The target was the Tol-pal system-associated acyl-CoA thioesterase from Xanthomonadaceae.

Target sequence: MSIAPVFSIPTRVYWEDTDAGGVVYHAQYVAFLERARTEWLRAQGHGQELLRQNHDLVFAVRAMQLDFLRPARLDDLLDIGVRVIRCKRASVTFAQTIARGGETLLGAEVRVAALKASTFTPVALPDALYQEFKALEPSPTE

Starting minibinder sequence: GKKLSNENVDIEVEVDKEKGTAEITMEQKKPGKLPKEIILRAESLFFPMGFKVAEEAWKKKEEEAEQILYEFVKNQVMPVLQ

Structure prediction before any mutation:
Amino acid sequence: MSIAPVFSIPTRVYWEDTDAGGVVYHAQYVAFLERARTEWLRAQGHGQELLRQNHDLVFAVRAMQLDFLRPARLDDLLDIGVRVIRCKRASVTFAQTIARGGETLLGAEVRVAALKASTFTPVALPDALYQEFKALEPSPTE
Amino acid sequence: GKKLSNENVDIEVEVDKEKGTAEITMEQKKPGKLPKEIILRAESLFFPMGFKVAEEAWKKKEEEAEQILYEFVKNQVMPVLQ
């Protein structure tokens, strides 16, 4: 059963994203996923730089699970989905998809750790942020 | 799935031949220890081989697809993550 994302952004595959044969450079998939998480966070009302400045908080990817189905190609219009599936005191796990016209090309689970920006050591999410993200978890019975 | 580990990461690979999919899981043992560019380099290496193995598993029913992915990660990705 596929994961239905709550938030998504469109991303067009351009020549600059591909090699001469129209194959997307591998680093671009990681960038697509990261940009979508960044825009999700912004849509929630949080700028990454403001979190660093005001809360000494940064996020770093701790774990990633990638499910490969089909590659993207030049001129594809991709939908990059993001959904919170688990929030713990010091981490958030996202389910992400990259899709083309309803066809899933790649699935991902990405766990990010909350870290103190000043020391790059683990830190609990501020209570307000934790409650906000925790409320976004899907129901256990769904 | 087939597992790989060193002092910095745990990686597991799995191929579902019935669905024609490849799965790679990577977890860092200490977040923040490895530089971000090293992690991104390793993650980027998963994509071309992950898609290739998924296609081979689906189209050709390659019995060795999971082992091929395992050997790629062992030989090409783990050294980046030292």

All structures and effects on binding described here were computed rather than measured.

The first mutant, E23N, was predicted to bind about as strongly as the starting design. In the binder's third strand, Glu23 hydrogen-bonded to target Gln65 but lay near the like-charged Asp67. Asn23 still rested against Gln65 and formed hydrogen bonds with target Asp67 and the backbone of Leu66 instead. The exchange brought no clear benefit, and the starting design remained the incumbent, the best design so far.

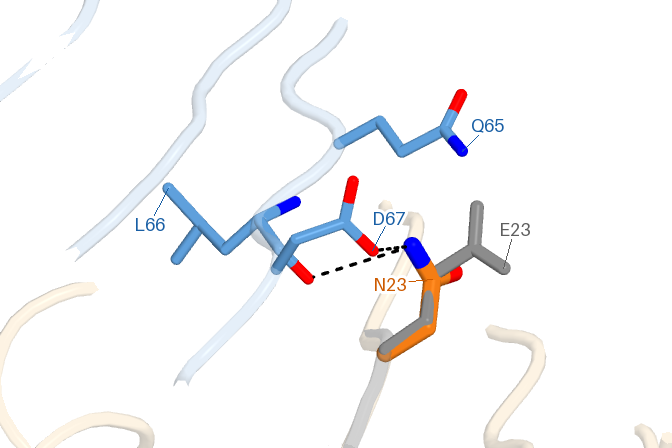
E23N is shown with the old side chain in gray, the new one in orange, and target Gln65, Leu66 and Asp67 in blue. Throughout, dashed lines are the polar contacts of just the one model drawn; the text counts only contacts that most of the models share.

E43Y, in the binder's first helix, left predicted binding essentially as it was. Glu43 lay against target Met64, and the larger tyrosine also reached Val30 and Leu66. However, binder Phe46 lost its own contact with Leu66, which may have offset the gain. Glu43 was retained.

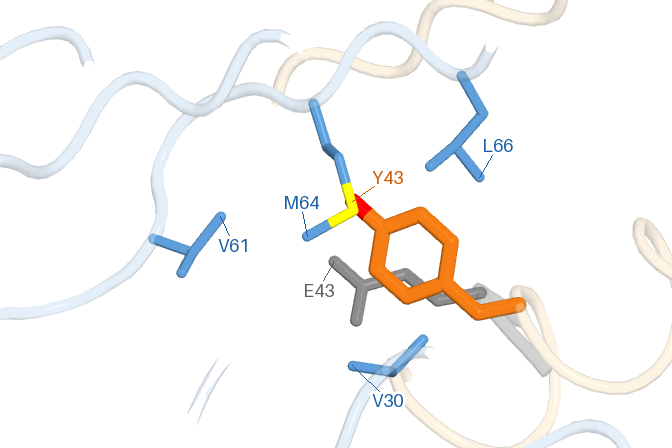
E43Y is shown with target Val30, Val61, Met64 and Leu66.

Against the incumbent, mutant F51M was computed to be worse. Phe51, in the first helix, nestled among target Tyr29, Phe68, Leu69, Arg70, Pro71 and Leu106. The mutant could not be placed reliably on the target, so its contacts were unknown. A flexible methionine probably filled this pocket less well than a flat, nonpolar ring.

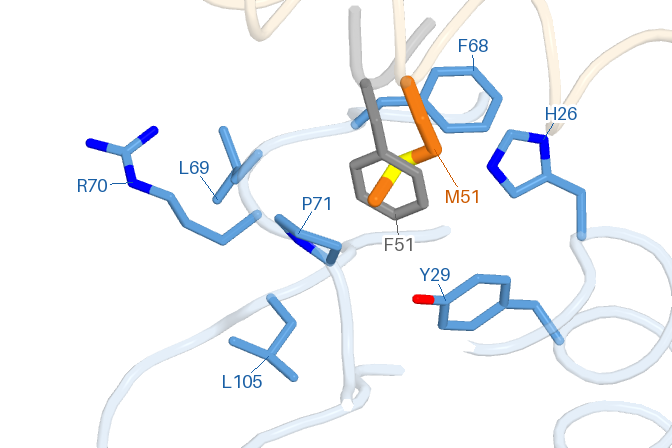
F51M is shown with target residues including Tyr29, Phe68 and Pro71.

P48E greatly improved predicted binding. Both the old and the new residue touched target His26. Elsewhere, binder Met26 and Phe46 gained contact with target Met64, and binder Glu43 with target Val30, while binder Thr25 parted from target Gln65. Proline lacks the amide hydrogen needed for helical hydrogen bonding, so its removal may have let the first helix settle more favorably. This mutant became the incumbent.

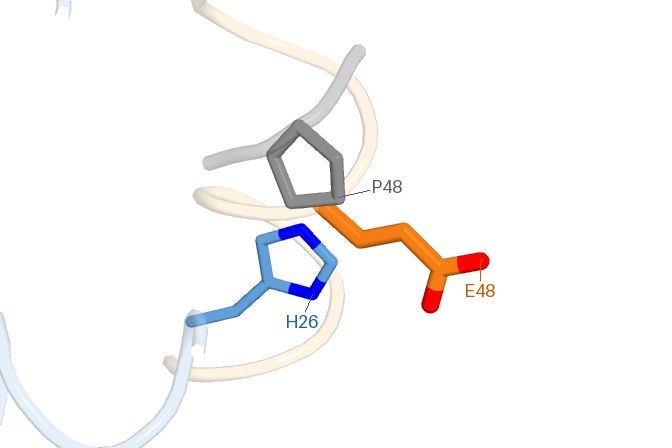
P48E is shown with target His26.

The next mutant, G50F, was predicted to bind far more weakly than the incumbent. Gly50, in the first helix, only grazed target Phe68, and no dependable model of the complex emerged with phenylalanine in its place. The likely cause was crowding, since glycine often occupies positions with no room for a large side chain.

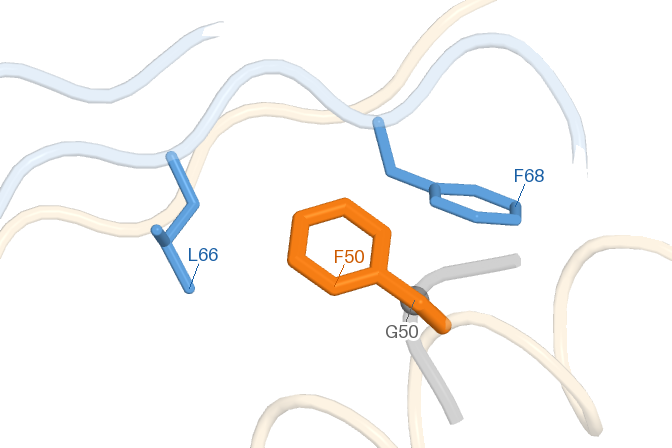
G50F is shown with target Leu66 and Phe68.

F47S, in the same helix, sharply weakened modelled binding. Phe47 lay among target His26, Tyr29, Val30, Leu66, Phe68 and Leu106, whereas serine reached only His26. Binder Met26 and Phe46 also lost contact with target Met64. A new salt bridge between binder Glu27 and target Arg62 apparently could not make up for vacating this largely hydrophobic pocket.

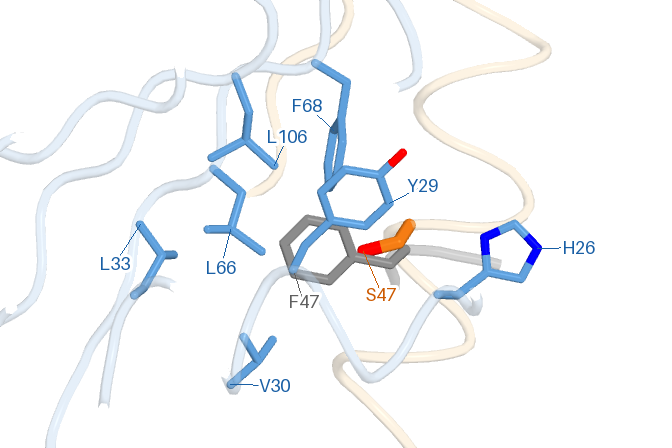
F47S is shown with target residues including His26, Tyr29, Val30, Leu66 and Phe68.

Compared with the incumbent, F47R was computed to be far worse. The extensive packing of Phe47 gave way to a complex too uncertain to interpret. Arginine is large, but its charge is costly to bury. Together with the serine result, this suggested that the pocket required both bulk and nonpolar character.

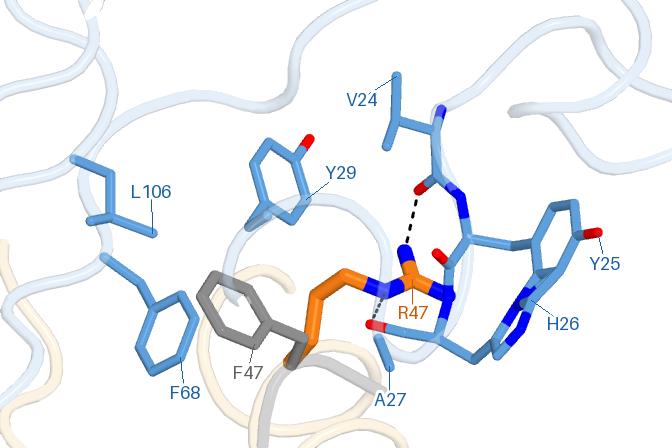
F47R is shown with target residues including His26, Tyr29, Phe68 and Leu106.

E23R improved predicted binding. Arginine kept the third strand's packing against target Gln65, gave up the hydrogen bond to it, and formed a salt bridge with target Asp67, which had faced a like charge. Because neutral asparagine had made little difference earlier, the gain probably came from adding an attraction more than from removing a repulsion. The incumbent now carried E23R/P48E.

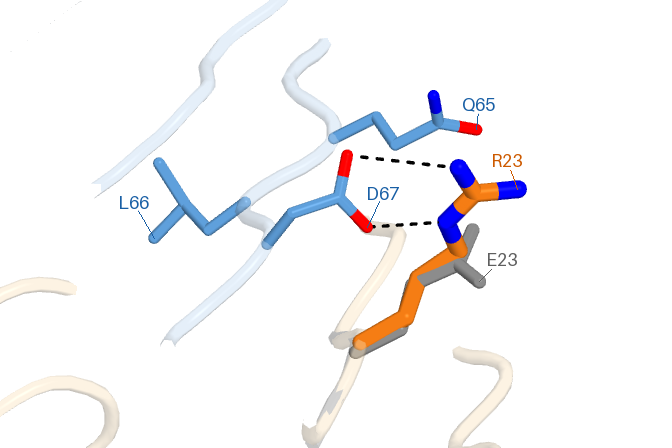
E23R is shown with target Gln65, Leu66 and Asp67.

Mutant Q28E was expected to bind about as strongly as the incumbent. In the third strand, Gln28 hydrogen-bonded to the backbone of target Val61 and paired with the backbone of Arg62. Glutamate preserved that pairing and formed a salt bridge with Arg62, but lost the bond to Val61, while binder Pro31 lost contact with Arg62. Gains and losses seemed to cancel, and Gln28 stayed.

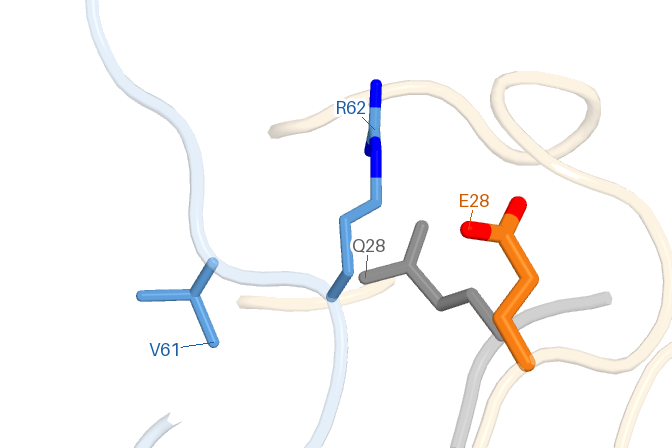
Q28E is shown with target Val61 and Arg62.

A22L, in the binder's third strand, weakened predicted binding. Ala22 both touched target Phe68 and shared a backbone hydrogen bond with it. Leucine kept the hydrogen bond but, despite its size, no longer packed against that residue. The position may have been too confined for a larger side chain to be useful.

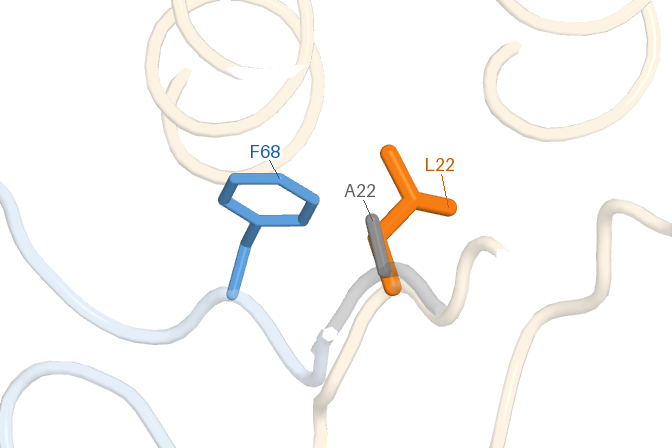
A22L is shown with target Phe68.

Set against the incumbent, E27D was computed to be roughly equivalent. Glu27, in the third strand, touched target Ala63 and formed a salt bridge with Arg111. The shorter aspartate kept these interactions and also paired with target Arg62. Either acid appeared to suit this basic patch, and Glu27 was kept.

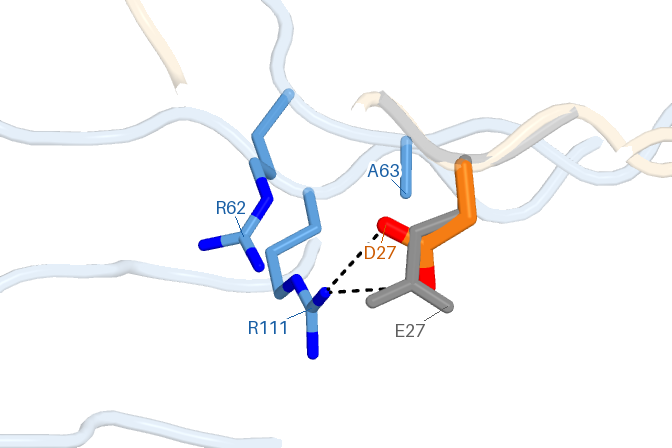
E27D is shown with target Arg62, Ala63 and Arg111.

I24V had no appreciable effect on predicted binding. Like Ile24, valine made a backbone hydrogen bond with target Leu66 and leaned on Phe68. Both residues are beta-branched and well suited to a strand, and the extra methylene seemed dispensable. The incumbent was unchanged.

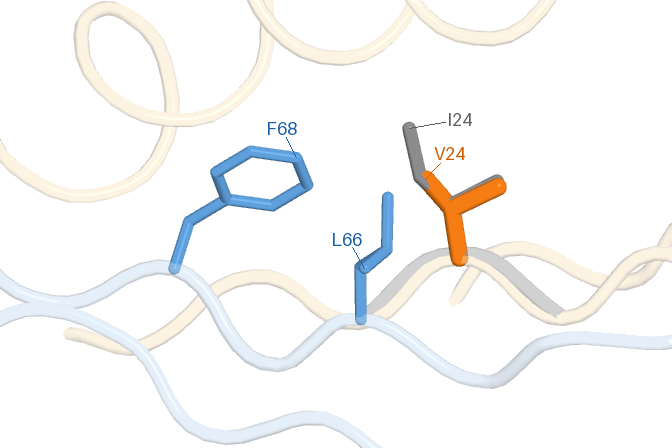
I24V is shown with target Leu66 and Phe68.

Mutant K61S was predicted to bind more strongly than the incumbent. Position 61 lay in a binder loop, where neither lysine nor serine made lasting contact with the target. The only change at the interface was that binder Ala22 stopped packing against target Phe68, so the contacts did not explain the gain. K61S was carried forward alongside E23R/P48E.

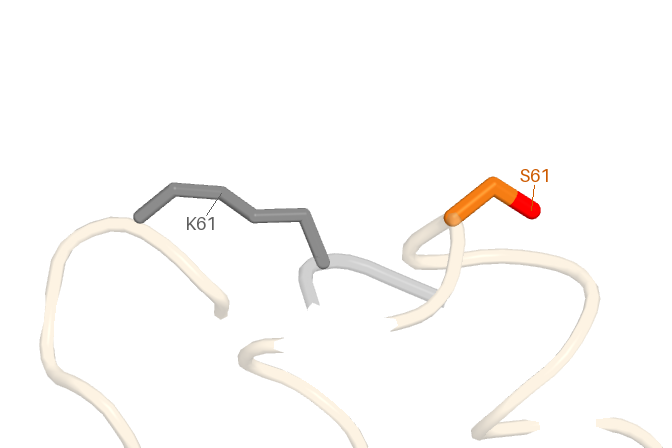
K61S is shown with the old binder laid onto the new pose and no target residue near enough to draw.

F51E, in the binder's first helix, greatly weakened modelled binding. Glutamate hydrogen-bonded to target Tyr29 and still touched Pro71, but lost the ring's contacts with target Phe68, Leu69, Arg70 and Leu106. A new salt bridge between binder Glu55 and target Arg73 did not rescue the mutant. As with methionine, the result pointed to a pocket suited to an aromatic ring.

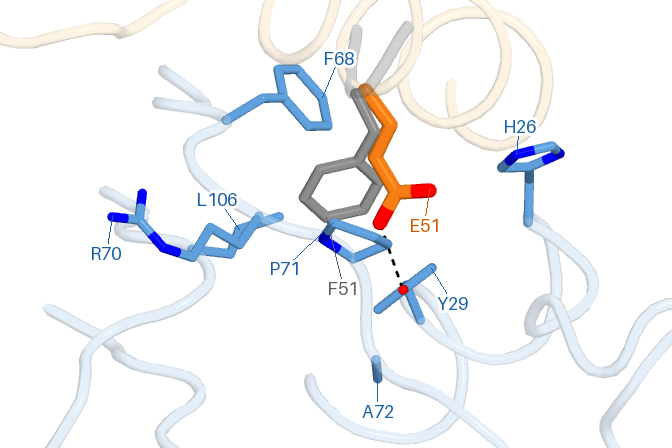
F51E is shown with target residues including Tyr29, Phe68, Pro71 and Leu106.

Relative to the incumbent, W58K was computed to be better. Trp58, late in the first helix, had no persistent target contact, and lysine lay near the like-charged target Arg70, which could hardly account for an improvement. Replacing a bulky hydrophobic residue with a polar, helix-favoring one may have helped the binder itself. W58K joined the incumbent.

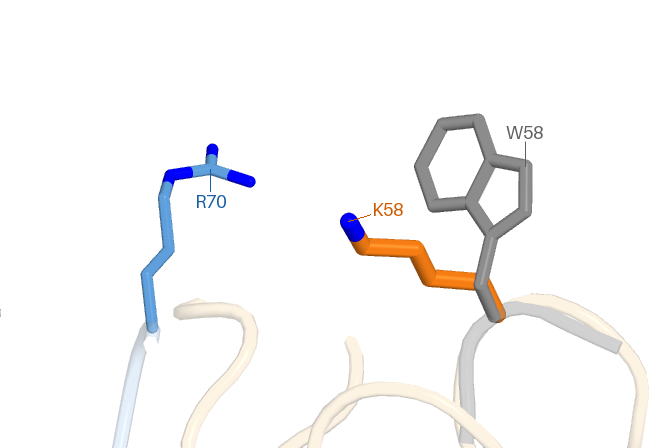
W58K is shown with target Arg70.

The next mutant, E48S, was predicted to bind about as well as the incumbent. Serine touched target His26 just as glutamate had. That a small neutral residue served equally well suggested that the earlier gain at this helical position came from removing proline, with little owed to the charge. Glu48 was retained.

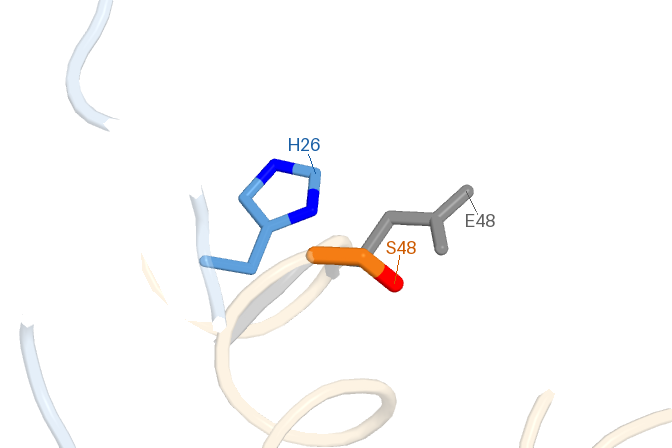
E48S is shown with target His26.

K29N, in a binder loop just beyond the third strand, left computed binding much as it was. Lysine and asparagine each only brushed target Arg62, so there was presumably little interaction to gain or lose. The substitution was not kept.

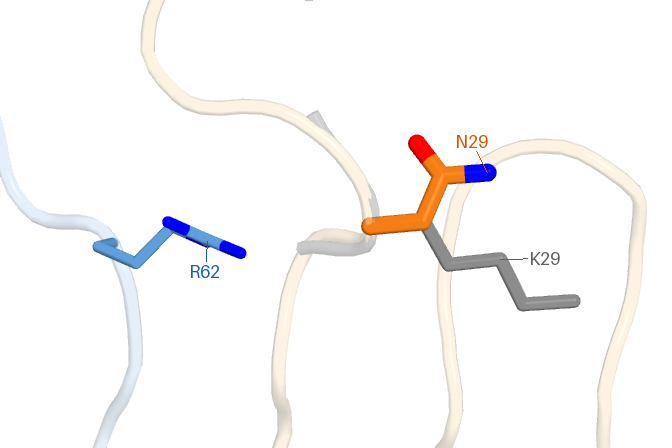
K29N is shown with target Arg62.

Compared with the incumbent, E63K was predicted to be about equivalent. Neither side chain at this position in the binder's second helix engaged the target consistently, which probably explained why even a charge reversal was tolerated. Glu63 stayed.

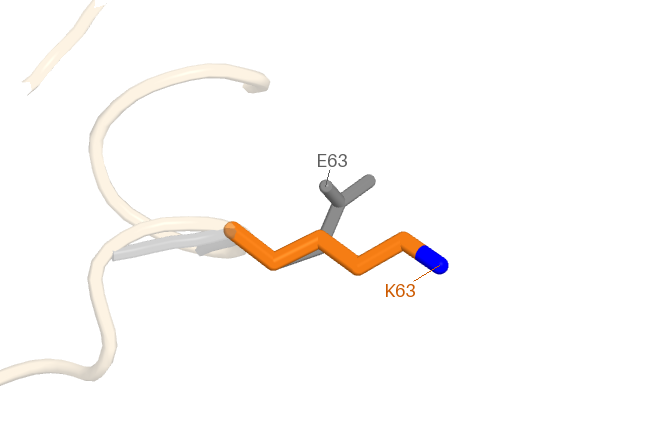
E63K is shown with no target residue near enough to draw.

R23Y weakened predicted binding. Tyrosine hydrogen-bonded to target Gln65 and lay against Asp67, but could not reproduce arginine's salt bridge. Binder Thr21 gained a hydrogen bond to target Asp67, while binder Ala54 lost contact with target Leu69. Taken with the glutamate and asparagine variants, this suggested that a positive charge mattered more here than neutral hydrogen bonds.

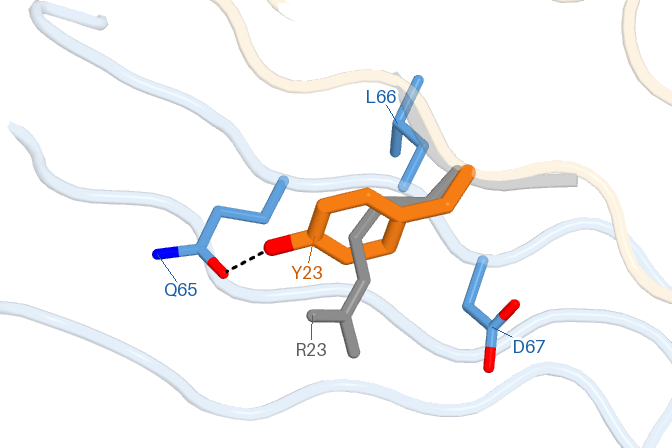
R23Y is shown with target Gln65, Leu66 and Asp67.

The best design overall carried E23R/P48E/W58K/K61S. It was predicted to bind far better than the starting design, and its interface was modelled with confidence.

Final sequence: GKKLSNENVDIEVEVDKEKGTARITMEQKKPGKLPKEIILRAESLFFEMGFKVAEEAKKKSEEEAEQILYEFVKNQVMPVLQ

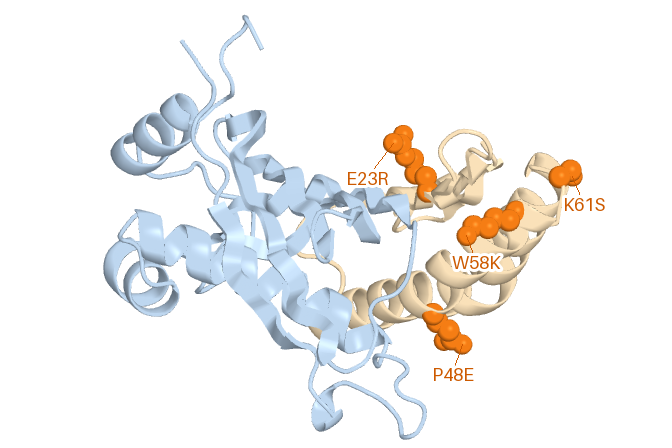
The final complex is shown with the target in pale blue, the binder in pale orange, and the side chains that differ from the start as orange spheres.

The predictions favored a binder that paired a strand with the target's strand from Arg62 to Phe68, through the backbones of binder residues 22, 24, 26 and 28. Along it, they preferred a small residue at 22, a positive charge at 23 opposite target Asp67, and accepted either isoleucine or valine at 24 against target Phe68. Either acid served at 27 near target Arg111, and glutamine or glutamate at 28.

Beside that strand, the predictions favored a helix presenting Phe47 and Phe51 to the hydrophobic surface around target Tyr29, Phe68 and Leu106, with glycine at binder position 50 and glutamate or serine at 48. Binder Lys58 and Ser61 were also preferred, for reasons the contacts did not reveal. The features to avoid were proline at 48, bulk at 22 or 50, an acidic or neutral residue in place of Arg23, and loss of either phenylalanine ring, especially to a polar or charged side chain.